User: Which surface of the target does this antibody Fv cover? The target is an Activator of Hsp90 ATPase homologue 1/2-like C-terminal domain-containing protein from Nitrososphaerota.

Target: MNDLEIRKIIEIDASPETVFKALSDPEEITQWFPDQAILEPKVGGKIKFTFFTKDVEPLDRDFFPEGEIVEFVPNKKLAYTWIPMGIPDFPRTIVTWNLEKIGQNKTRVTLTHSGFIGKPHELYKEHSYGWNYFTNRLIEYCNKK

Starting design: VH: QVQLQESGPGLVKPSETLSLTCTVSGFNVDYGSWHWVRQAPGKGLEWLGVIYSDGETYYNTPFTSRLTISVDTSKNQFSLKLSSVTAADTAVYYCARRSELAYRHWGQGTLVTVSS VL: EIVLTQSPDFQSVTPKEKVTITCRASQSVGSRLHWYQQKPDQSPKLLIKHASQLESGIPSRFSGSGSGTDFTLTINSLEAEDAATYYCQQSGPDTYTFGQGTKLEIK

Predicted structure:
């Protein structure tokens, strides 16, 4: 394998509709993920996220990923490109969220972040840690609803 | 703010093991990458190795048989052991944290002298 | 192994002059090249990251340029406190190497 993929599978006690809104609504996504978000919910729509740091976990600097939505299937799938601004040589990566209804008010969420190049890839390891942190926040956010 | 501080014996006998600890404050060692760099007197900087938050290590080629880097998350520390030292291992040893691919945070450095 | 070769090894400089230090990599490192300043008996200090990005708190008289194999650190209008040794460093995916250093002294 010449590139690396981050893969997380989580289960959330919420409907696919509730989870999908948490992933795709700019006002909701800022409750668990970036501090500021531009997210145009359509194929070709822009993604611009802002994370502010206070020199604490999980970030030790401000972080500005940008991208474009490449797949948008309401309540089932959201995928977008992910390129952090200010980090040269960052490969064109893709974040993919897949939702599967697995019971009454329960959703299986599969996150993949693919397209990382190199071994060991520092940026891959940083993003892997970050996804573990923020997917836990997604679970907490959605379960309170 | 992140602060790093090296500690350990300043004098080590030839053939013995050099052992140092870096104590981290203001940040958890279970995130990021944690490096050791040394500088022999009058010489340049030499990267020794790294430990990542998942425990994976990479060592500079000359040191692969002698170097061990480890992390203790309960104490928020990471450590260096360099076995079979000689006078050539006399240097100032720095711990450093990499952020955005650059060493933004450095310890103050500790001189280790290898002498009988 | 990627070798970084700096030039010059040593330079005696006059305050207010422009100083240029070069770093040449044996293989392309893209933009993953960083510059550090080290004063006597002190730890290295990050000046420039990713070839050309000035680190917060570093005076604007410092700048960096280049990509691939050829990189330059420039100090415009040198000040006396800039007397130090300067190192380039590459942060490839697997290994991390430093140039041999460039020592600047004030005349």
């Amino acid at each position: 394998m010449n590139d690396l993929e981050i893969r997380k599978i989580i289960e959330i006690d919420a409907s696919p509709e509730t989870v999908f809104k948490a992933l795709s609504d700019p006002e909701e996504i800022t409750q668990w993920f970036p501090d500021q978000a531009i997210l145009e919910p359509k194929v070709g729509g822009k993604i611009k996220f802002t994370f502010f740091t206070k020199d604490v976990e999980p970030l030790d600097r401000d972080f500005f990923p940008e991208g474009e939505i490449v797949e948008f299937v309401p309540n089932k799938k959201l995928a977008y490109t992910w390129i952090p601004m200010g980090i040269p040589d960052f490969p064109r990566t893709i974040v993919t969220w897949n939702l599967e209804k697995i019971g009454q008010n329960k959703t299986r969420v599969t996150l993949t972040h693919s397209g990382f190049i190199g071994k060991p890839h520092e940026l891959y390891k940083e993003h892997s840690y970050g996804w573990n942190y923020f997917t836990n926040r997604l679970i907490e956010y959605c379960n309170k609803k | 703010q992140v602060q790093l501080q090296e500690s350990g014996p300043g004098l080590v006998k030839p053939s013995e093991t050099l052992s140092l600890t870096c104590t981290v404050s203001g940040f958890n060692v279970d995130y990021g990458s944690w490096h050791w760099v040394r500088q022999a007197p009058g010489k340049g900087l030499e990267w020794l190795g790294v430990i990542y938050s998942d425990g994976e290590t990479y060592y500079n080629t000359p040191f692969t048989s002698r170097l061990t880097i480890s992390v203790d998350t309960s104490k928020n520390q990471f450590s260096l052991k360099l076995s079979s030292v000689t006078a050539a291992d006399t240097a100032v040893y720095y711990c450093a944290r990499r952020s955005e691919l650059a060493y933004r945070h450095w310890g103050q450095g500790t001189l280790v002298t290898v002498s009988s | 192994e990627i070798v970084l070769t700096q030039s010059p090894d040593f330079q005696s400089v006059t305050p207010k002059e422009k100083v240029t230090i070069t770093c040449r990599a044996s293989q392309s490192v893209g933009s993953r090249l960083h510059w550090y300043q080290q004063k006597p008996d002190q730890s290295p200090k990050l000046l420039i990251k990713h070839a050309s990005q000035l680190e917060s708190g570093i005076p604007s008289r410092f700048s960096g340029s280049g990509s691939g194999t050829d990189f330059t650190l420039t100090i415009n209008s040198l000040e006396a406190e800039d007397a130090a040794t300067y190192y380039c460093q590459q942060s490839g995916p697997d290994t991390y190497t430093f140039g041999q250093g460039t020592k600047l002294e004030i005349k």

Advisor: It covers a helical face running from Glu122 to Tyr133, a loop carrying Glu57, Asp60 and Arg61, and another loop around Pro88. All structures and binding outcomes here are predictions from modeled interfaces, not measurements. Binder residues are marked HC or LC for heavy or light chain, and unmarked residues are the target's. Numbering is sequential along each chain.

User: What does HC Y31L + E56N do?

Advisor: It ranks worse than the start. HC Tyr31 lies against Pro58 and Tyr129 and hydrogen-bonds to the Pro58 backbone, while HC Glu56 forms a salt bridge with Lys125. The variant has no reliable pose. Leucine lacks the hydroxyl and asparagine the charge, so either loss could matter.

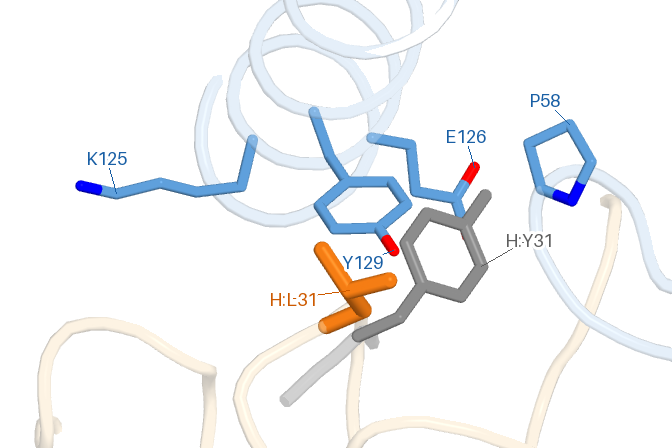
HC Y31L near Pro58 and Tyr129, with the old side chain gray, the new one orange and target residues blue. These views use one predicted model apiece and draw its polar contacts as dashes; the description keeps to bonds found in a majority of the models.

User: And HC S99F?

Advisor: This is expected to hurt, so the start stays ahead. HC Ser99 hydrogen-bonds to Asp60. A phenylalanine side chain cannot, and its rigid ring may fit poorly, though the model is too uncertain to show that.

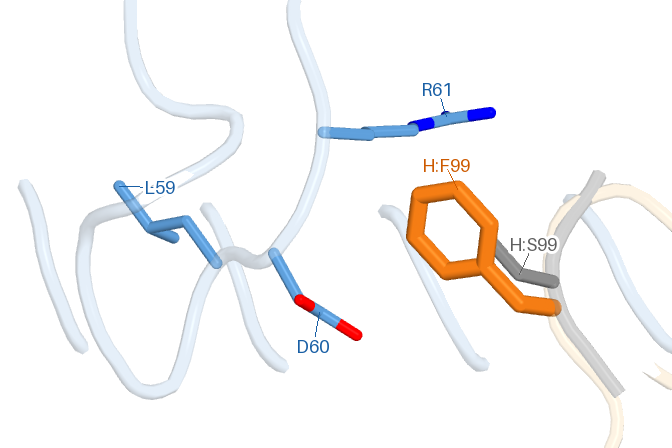
HC S99F beside Leu59, Asp60 and Arg61.

User: What about LC P93G?

Advisor: It ranks better and is carried forward. Proline and glycine alike only graze Pro120 from CDR-L3. Elsewhere, LC Arg32 gains a hydrogen bond to the Pro88 backbone and LC Gln53 settles against Gly86. A more flexible loop may let the light chain seat more closely.

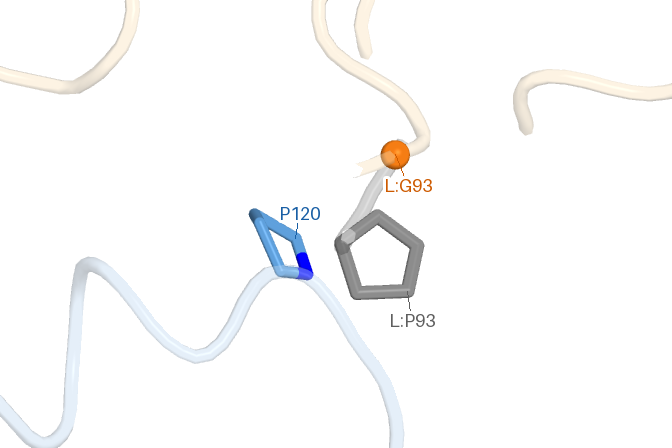
LC P93G near Pro120.

User: How does HC Y52R + L101I compare?

Advisor: It ranks far worse than the best design so far. HC Tyr52 rests on Glu122 and Lys125, and HC Leu101 on Glu122 and Leu123. Neither replacement can be placed with confidence. Arginine might repel Lys125, and isoleucine's branching near the backbone might spoil the fit, but their effects cannot be separated.

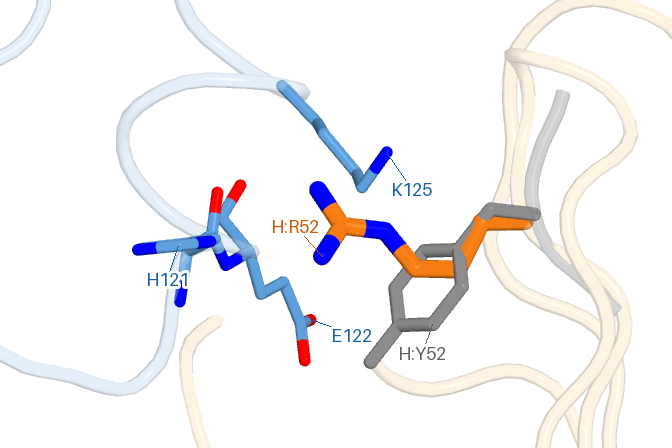
HC Y52R laid onto the earlier design's pose, near His121, Glu122 and Lys125.

User: What happens with LC S31K?

Advisor: The ranking is about level, and serine stays. Both residues touch Pro88 and hydrogen-bond to Asp89 through their own backbone, which needs no particular side chain. Lysine gains no salt bridge, and LC Gln53 loses its packing against Gly86.

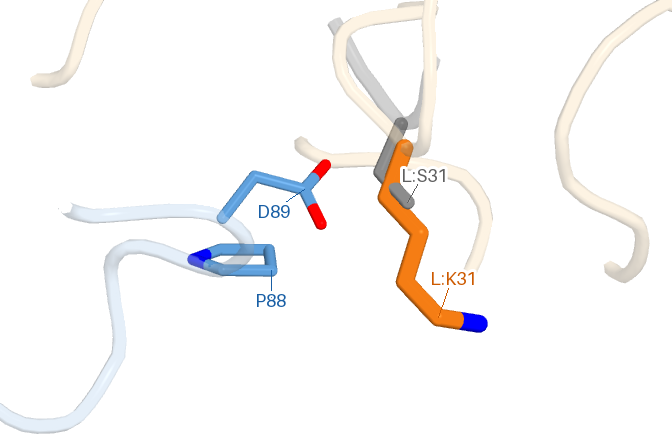
LC S31K beside Pro88 and Asp89.

User: And HC E100D?

Advisor: It ranks about the same and is not kept. Aspartate preserves the salt bridge to Arg61 but loses glutamate's packing there. HC Arg98 gains packing against Glu122, HC Arg104 no longer sits near the like-charged Arg61, and LC Gln53 eases off Gly86. Charge seems more important than length here.

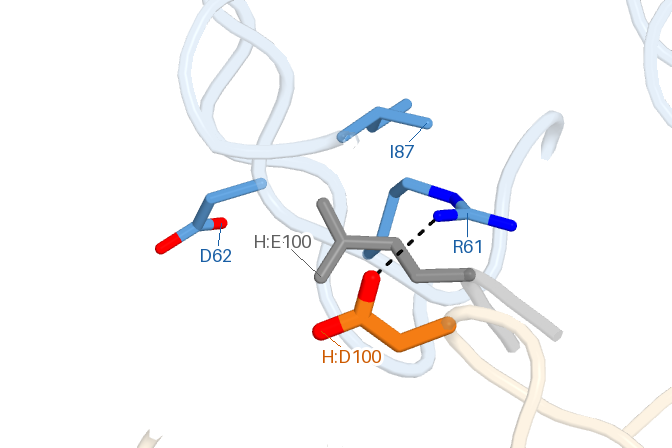
HC E100D with Arg61, Asp62 and Ile87.

User: What does LC R32I do?

Advisor: This mutation is expected to hurt. LC Arg32 hydrogen-bonds to the Pro88 backbone, whereas isoleucine only brushes Asp89. Added packing between HC Arg98 and Glu122 does not compensate, suggesting that reaching this loop takes a long hydrogen-bond donor.

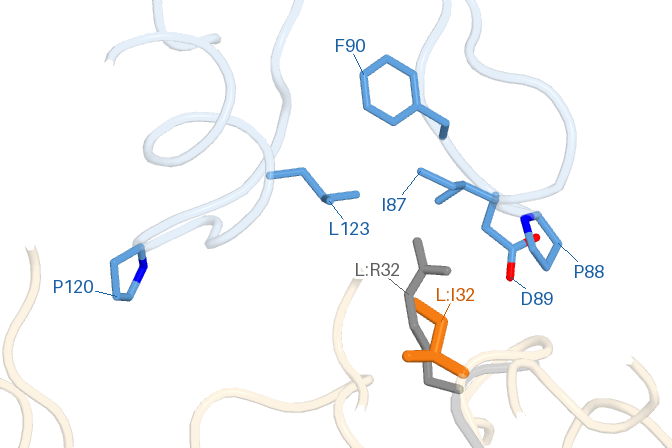
LC R32I near Pro88, Asp89 and Pro120.

User: How about HC L101H + LC R32K?

Advisor: The design ranks far worse, and no dependable pose emerges. Histidine puts a polar ring where leucine meets Glu122 and Leu123, and lysine may not reproduce arginine's bond to the Pro88 backbone despite sharing its charge. Either could be responsible.

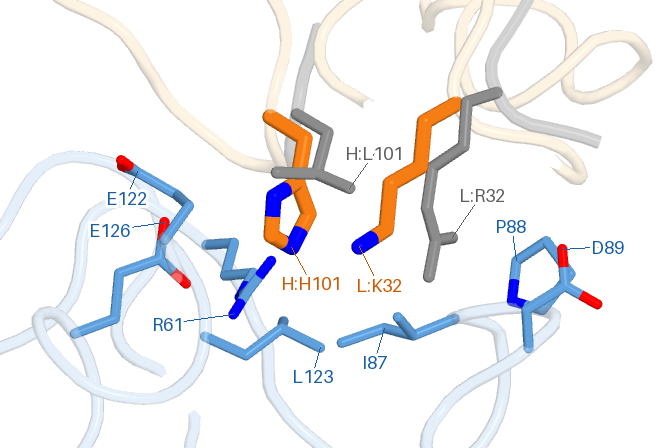
HC L101H + LC R32K with Pro88, Asp89, Glu122 and Leu123.

User: And HC R98A + L101K?

Advisor: That pair is expected to hurt greatly. Alanine cannot keep the salt bridge from HC Arg98 to Glu122, and lysine brings a charge to where HC Leu101 touches the nonpolar Leu123. The new contacts are uncertain, but both mutations plausibly reduce packing against the helix.

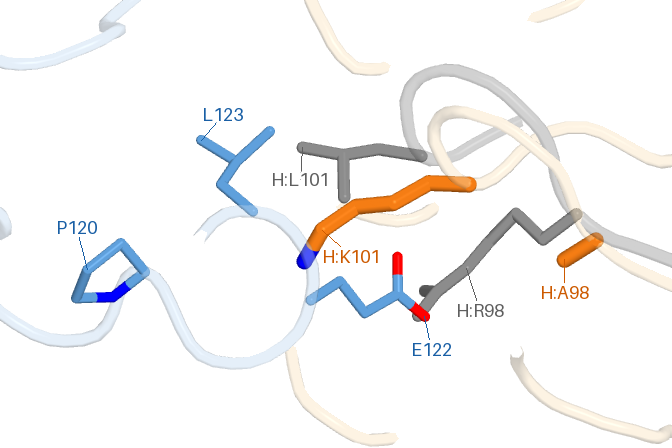
HC R98A + L101K near Pro120, Glu122 and Leu123.

User: What comes of LC S31I + Q53V?

Advisor: It ranks worse. LC Ile31 lies against Pro88 and Asp89 but loses the backbone hydrogen bond to Asp89. LC Val53 just grazes Pro88, giving up glutamine's packing and hydrogen bond at Gly86. Nonpolar contact appears a poor exchange for polar bonds along this loop.

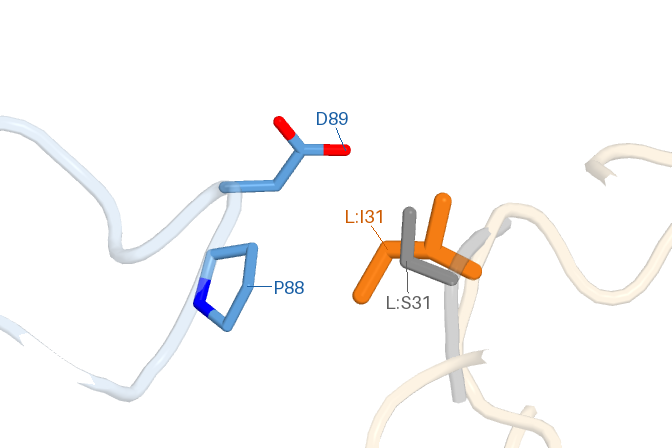
LC S31I beside Pro88 and Asp89.

User: What does HC S99F do with LC Gly93 in place?

Advisor: It ranks far worse than the best design so far. Serine's hydrogen bond to Asp60 is again removed, with no trustworthy pose to show a replacement. The light chain mutation does not appear to make the ring acceptable.

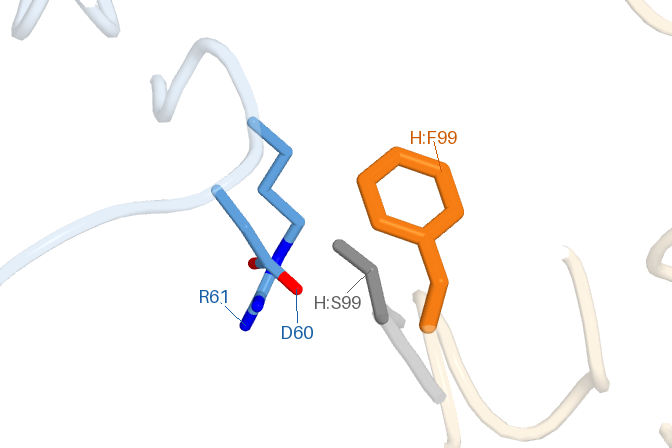
HC S99F beside Asp60 and Arg61.

User: And HC D30R + S99L?

Advisor: This design ranks far better, and both mutations are carried forward. HC Asp30 sits near the like-charged Glu57, while arginine removes that pairing and only skims Tyr129. HC Leu99 trades serine's hydrogen bond for packing against Asp60 and Arg61.

Nearby, HC Tyr31 shifts from Tyr129 to Glu57 and Tyr133, and the HC Gly32 backbone bonds to Tyr129. HC Arg104 is no longer close to Arg61, and LC Gln53 loses its Gly86 packing. Relieved repulsion may help, and leucine may fit where phenylalanine does not, but neither mutation can take sole credit.

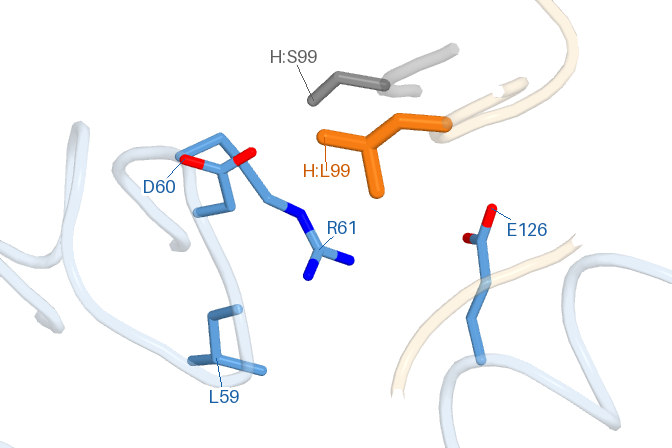
HC S99L with Leu59, Asp60, Arg61 and Glu126.

User: What about HC R97L?

Advisor: It is expected to hurt. HC Arg97 lies against Asp60 and forms a salt bridge with it, whereas leucine makes no lasting target contact. HC Arg104 picks up a bridge to Asp60 but comes near Arg61, HC Leu99 loses its Arg61 contact, and HC Tyr31 regains Tyr129. The substitute bridge seems insufficient.

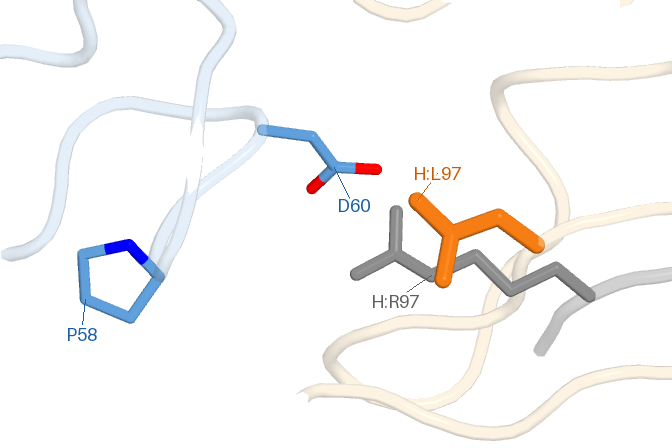
HC R97L near Pro58 and Asp60.

User: How does HC Y52M + LC R32V fare?

Advisor: It ranks far worse. In the best design so far, HC Tyr52 covers Glu122 and Lys125, while LC Arg32 now bonds to the Asp89 backbone and touches Pro120. The variant's pose is unresolved, but losing the aromatic ring, the long donor or both could explain the drop.

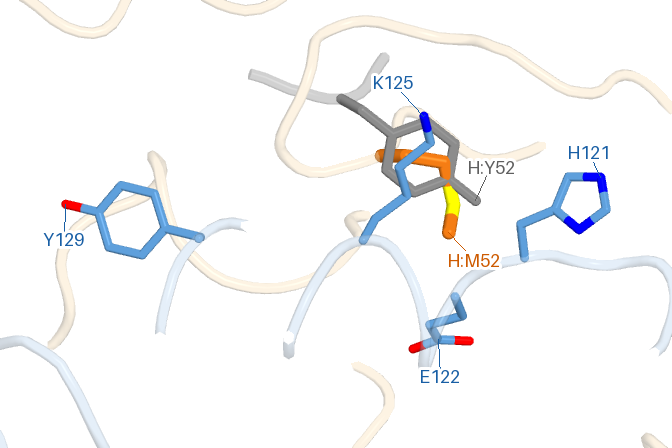
HC Y52M near Glu122, Lys125 and Tyr129.

User: And HC R98L?

Advisor: It is expected to help, and it is kept. Leucine retains arginine's packing against Glu122 without the salt bridge. The contacts alone do not explain the gain. Since Glu122 has other polar partners, leucine may fill the space without the cost of burying another charge.

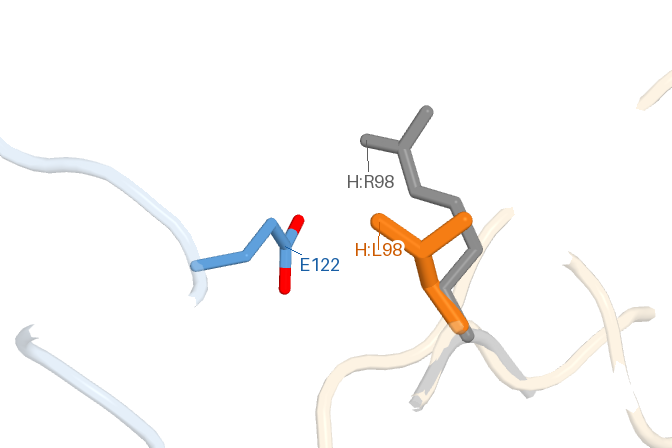
HC R98L beside Glu122.

User: What does HC E100S do?

Advisor: The result ranks far worse. Serine keeps the backbone bond to Glu126, but a hydrogen bond replaces the Arg61 salt bridge, and packing against Arg61 and Ile87 disappears. HC Ser53 also loses its bond to Tyr129 and HC Arg97 its packing against Asp60, though HC Tyr31 regains Tyr129. With aspartate tolerated earlier, the negative charge looks important.

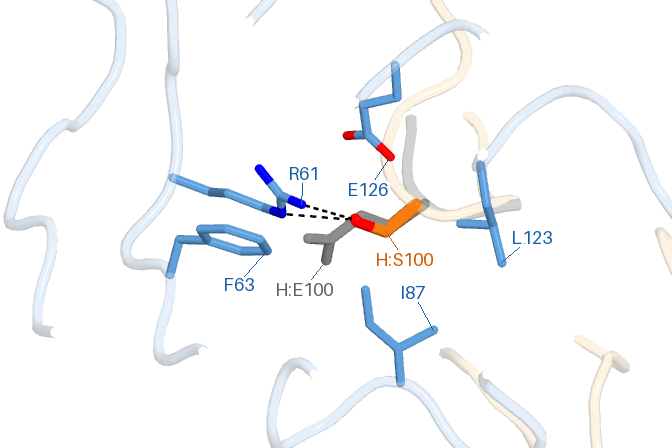
HC E100S with Arg61, Ile87 and Glu126.

User: Which design is best overall?

Advisor: The one with HC D30R + R98L + S99L and LC P93G. It ranks far better than the start, and its interface is predicted with confidence.

Final design: VH: QVQLQESGPGLVKPSETLSLTCTVSGFNVRYGSWHWVRQAPGKGLEWLGVIYSDGETYYNTPFTSRLTISVDTSKNQFSLKLSSVTAADTAVYYCARLLELAYRHWGQGTLVTVSS VL: EIVLTQSPDFQSVTPKEKVTITCRASQSVGSRLHWYQQKPDQSPKLLIKHASQLESGIPSRFSGSGSGTDFTLTINSLEAEDAATYYCQQSGGDTYTFGQGTKLEIK

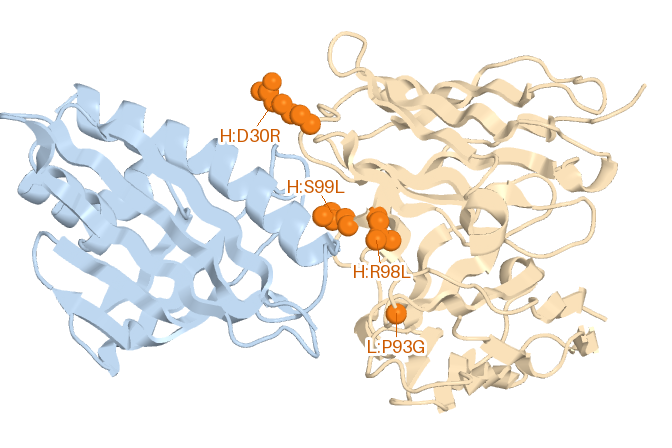
The final complex, with the target pale blue, the binder pale orange and side chains that differ from the start as orange spheres.

User: What does this target want from a binder?

Advisor: The predictions favor a CDR-H3 that matches the target's charges, with arginine at HC 97 for Asp60 and an acid at HC 100 for Arg61, alongside leucines at HC 98, 99 and 101 for packing. On the helical face, the favored design keeps HC Tyr31 and HC Tyr52, acids at HC 54 and 56 for Lys125, and hydrogen bonds to Glu122 from HC Ser33, HC His35, HC Tyr52 and LC Tyr96. In the light chain, the predictions favor LC Gly93, with LC Ser31, LC Arg32 and LC Gln53 bonding to the Pro88 loop.

They disfavor phenylalanine at HC 99, losing the charge at HC 97 or 100, and a nonpolar residue at LC 32. Paired mutations also suggest, less firmly, avoiding an acid at HC 30 near Glu57 and leaving HC Tyr52 and HC Leu101 unchanged.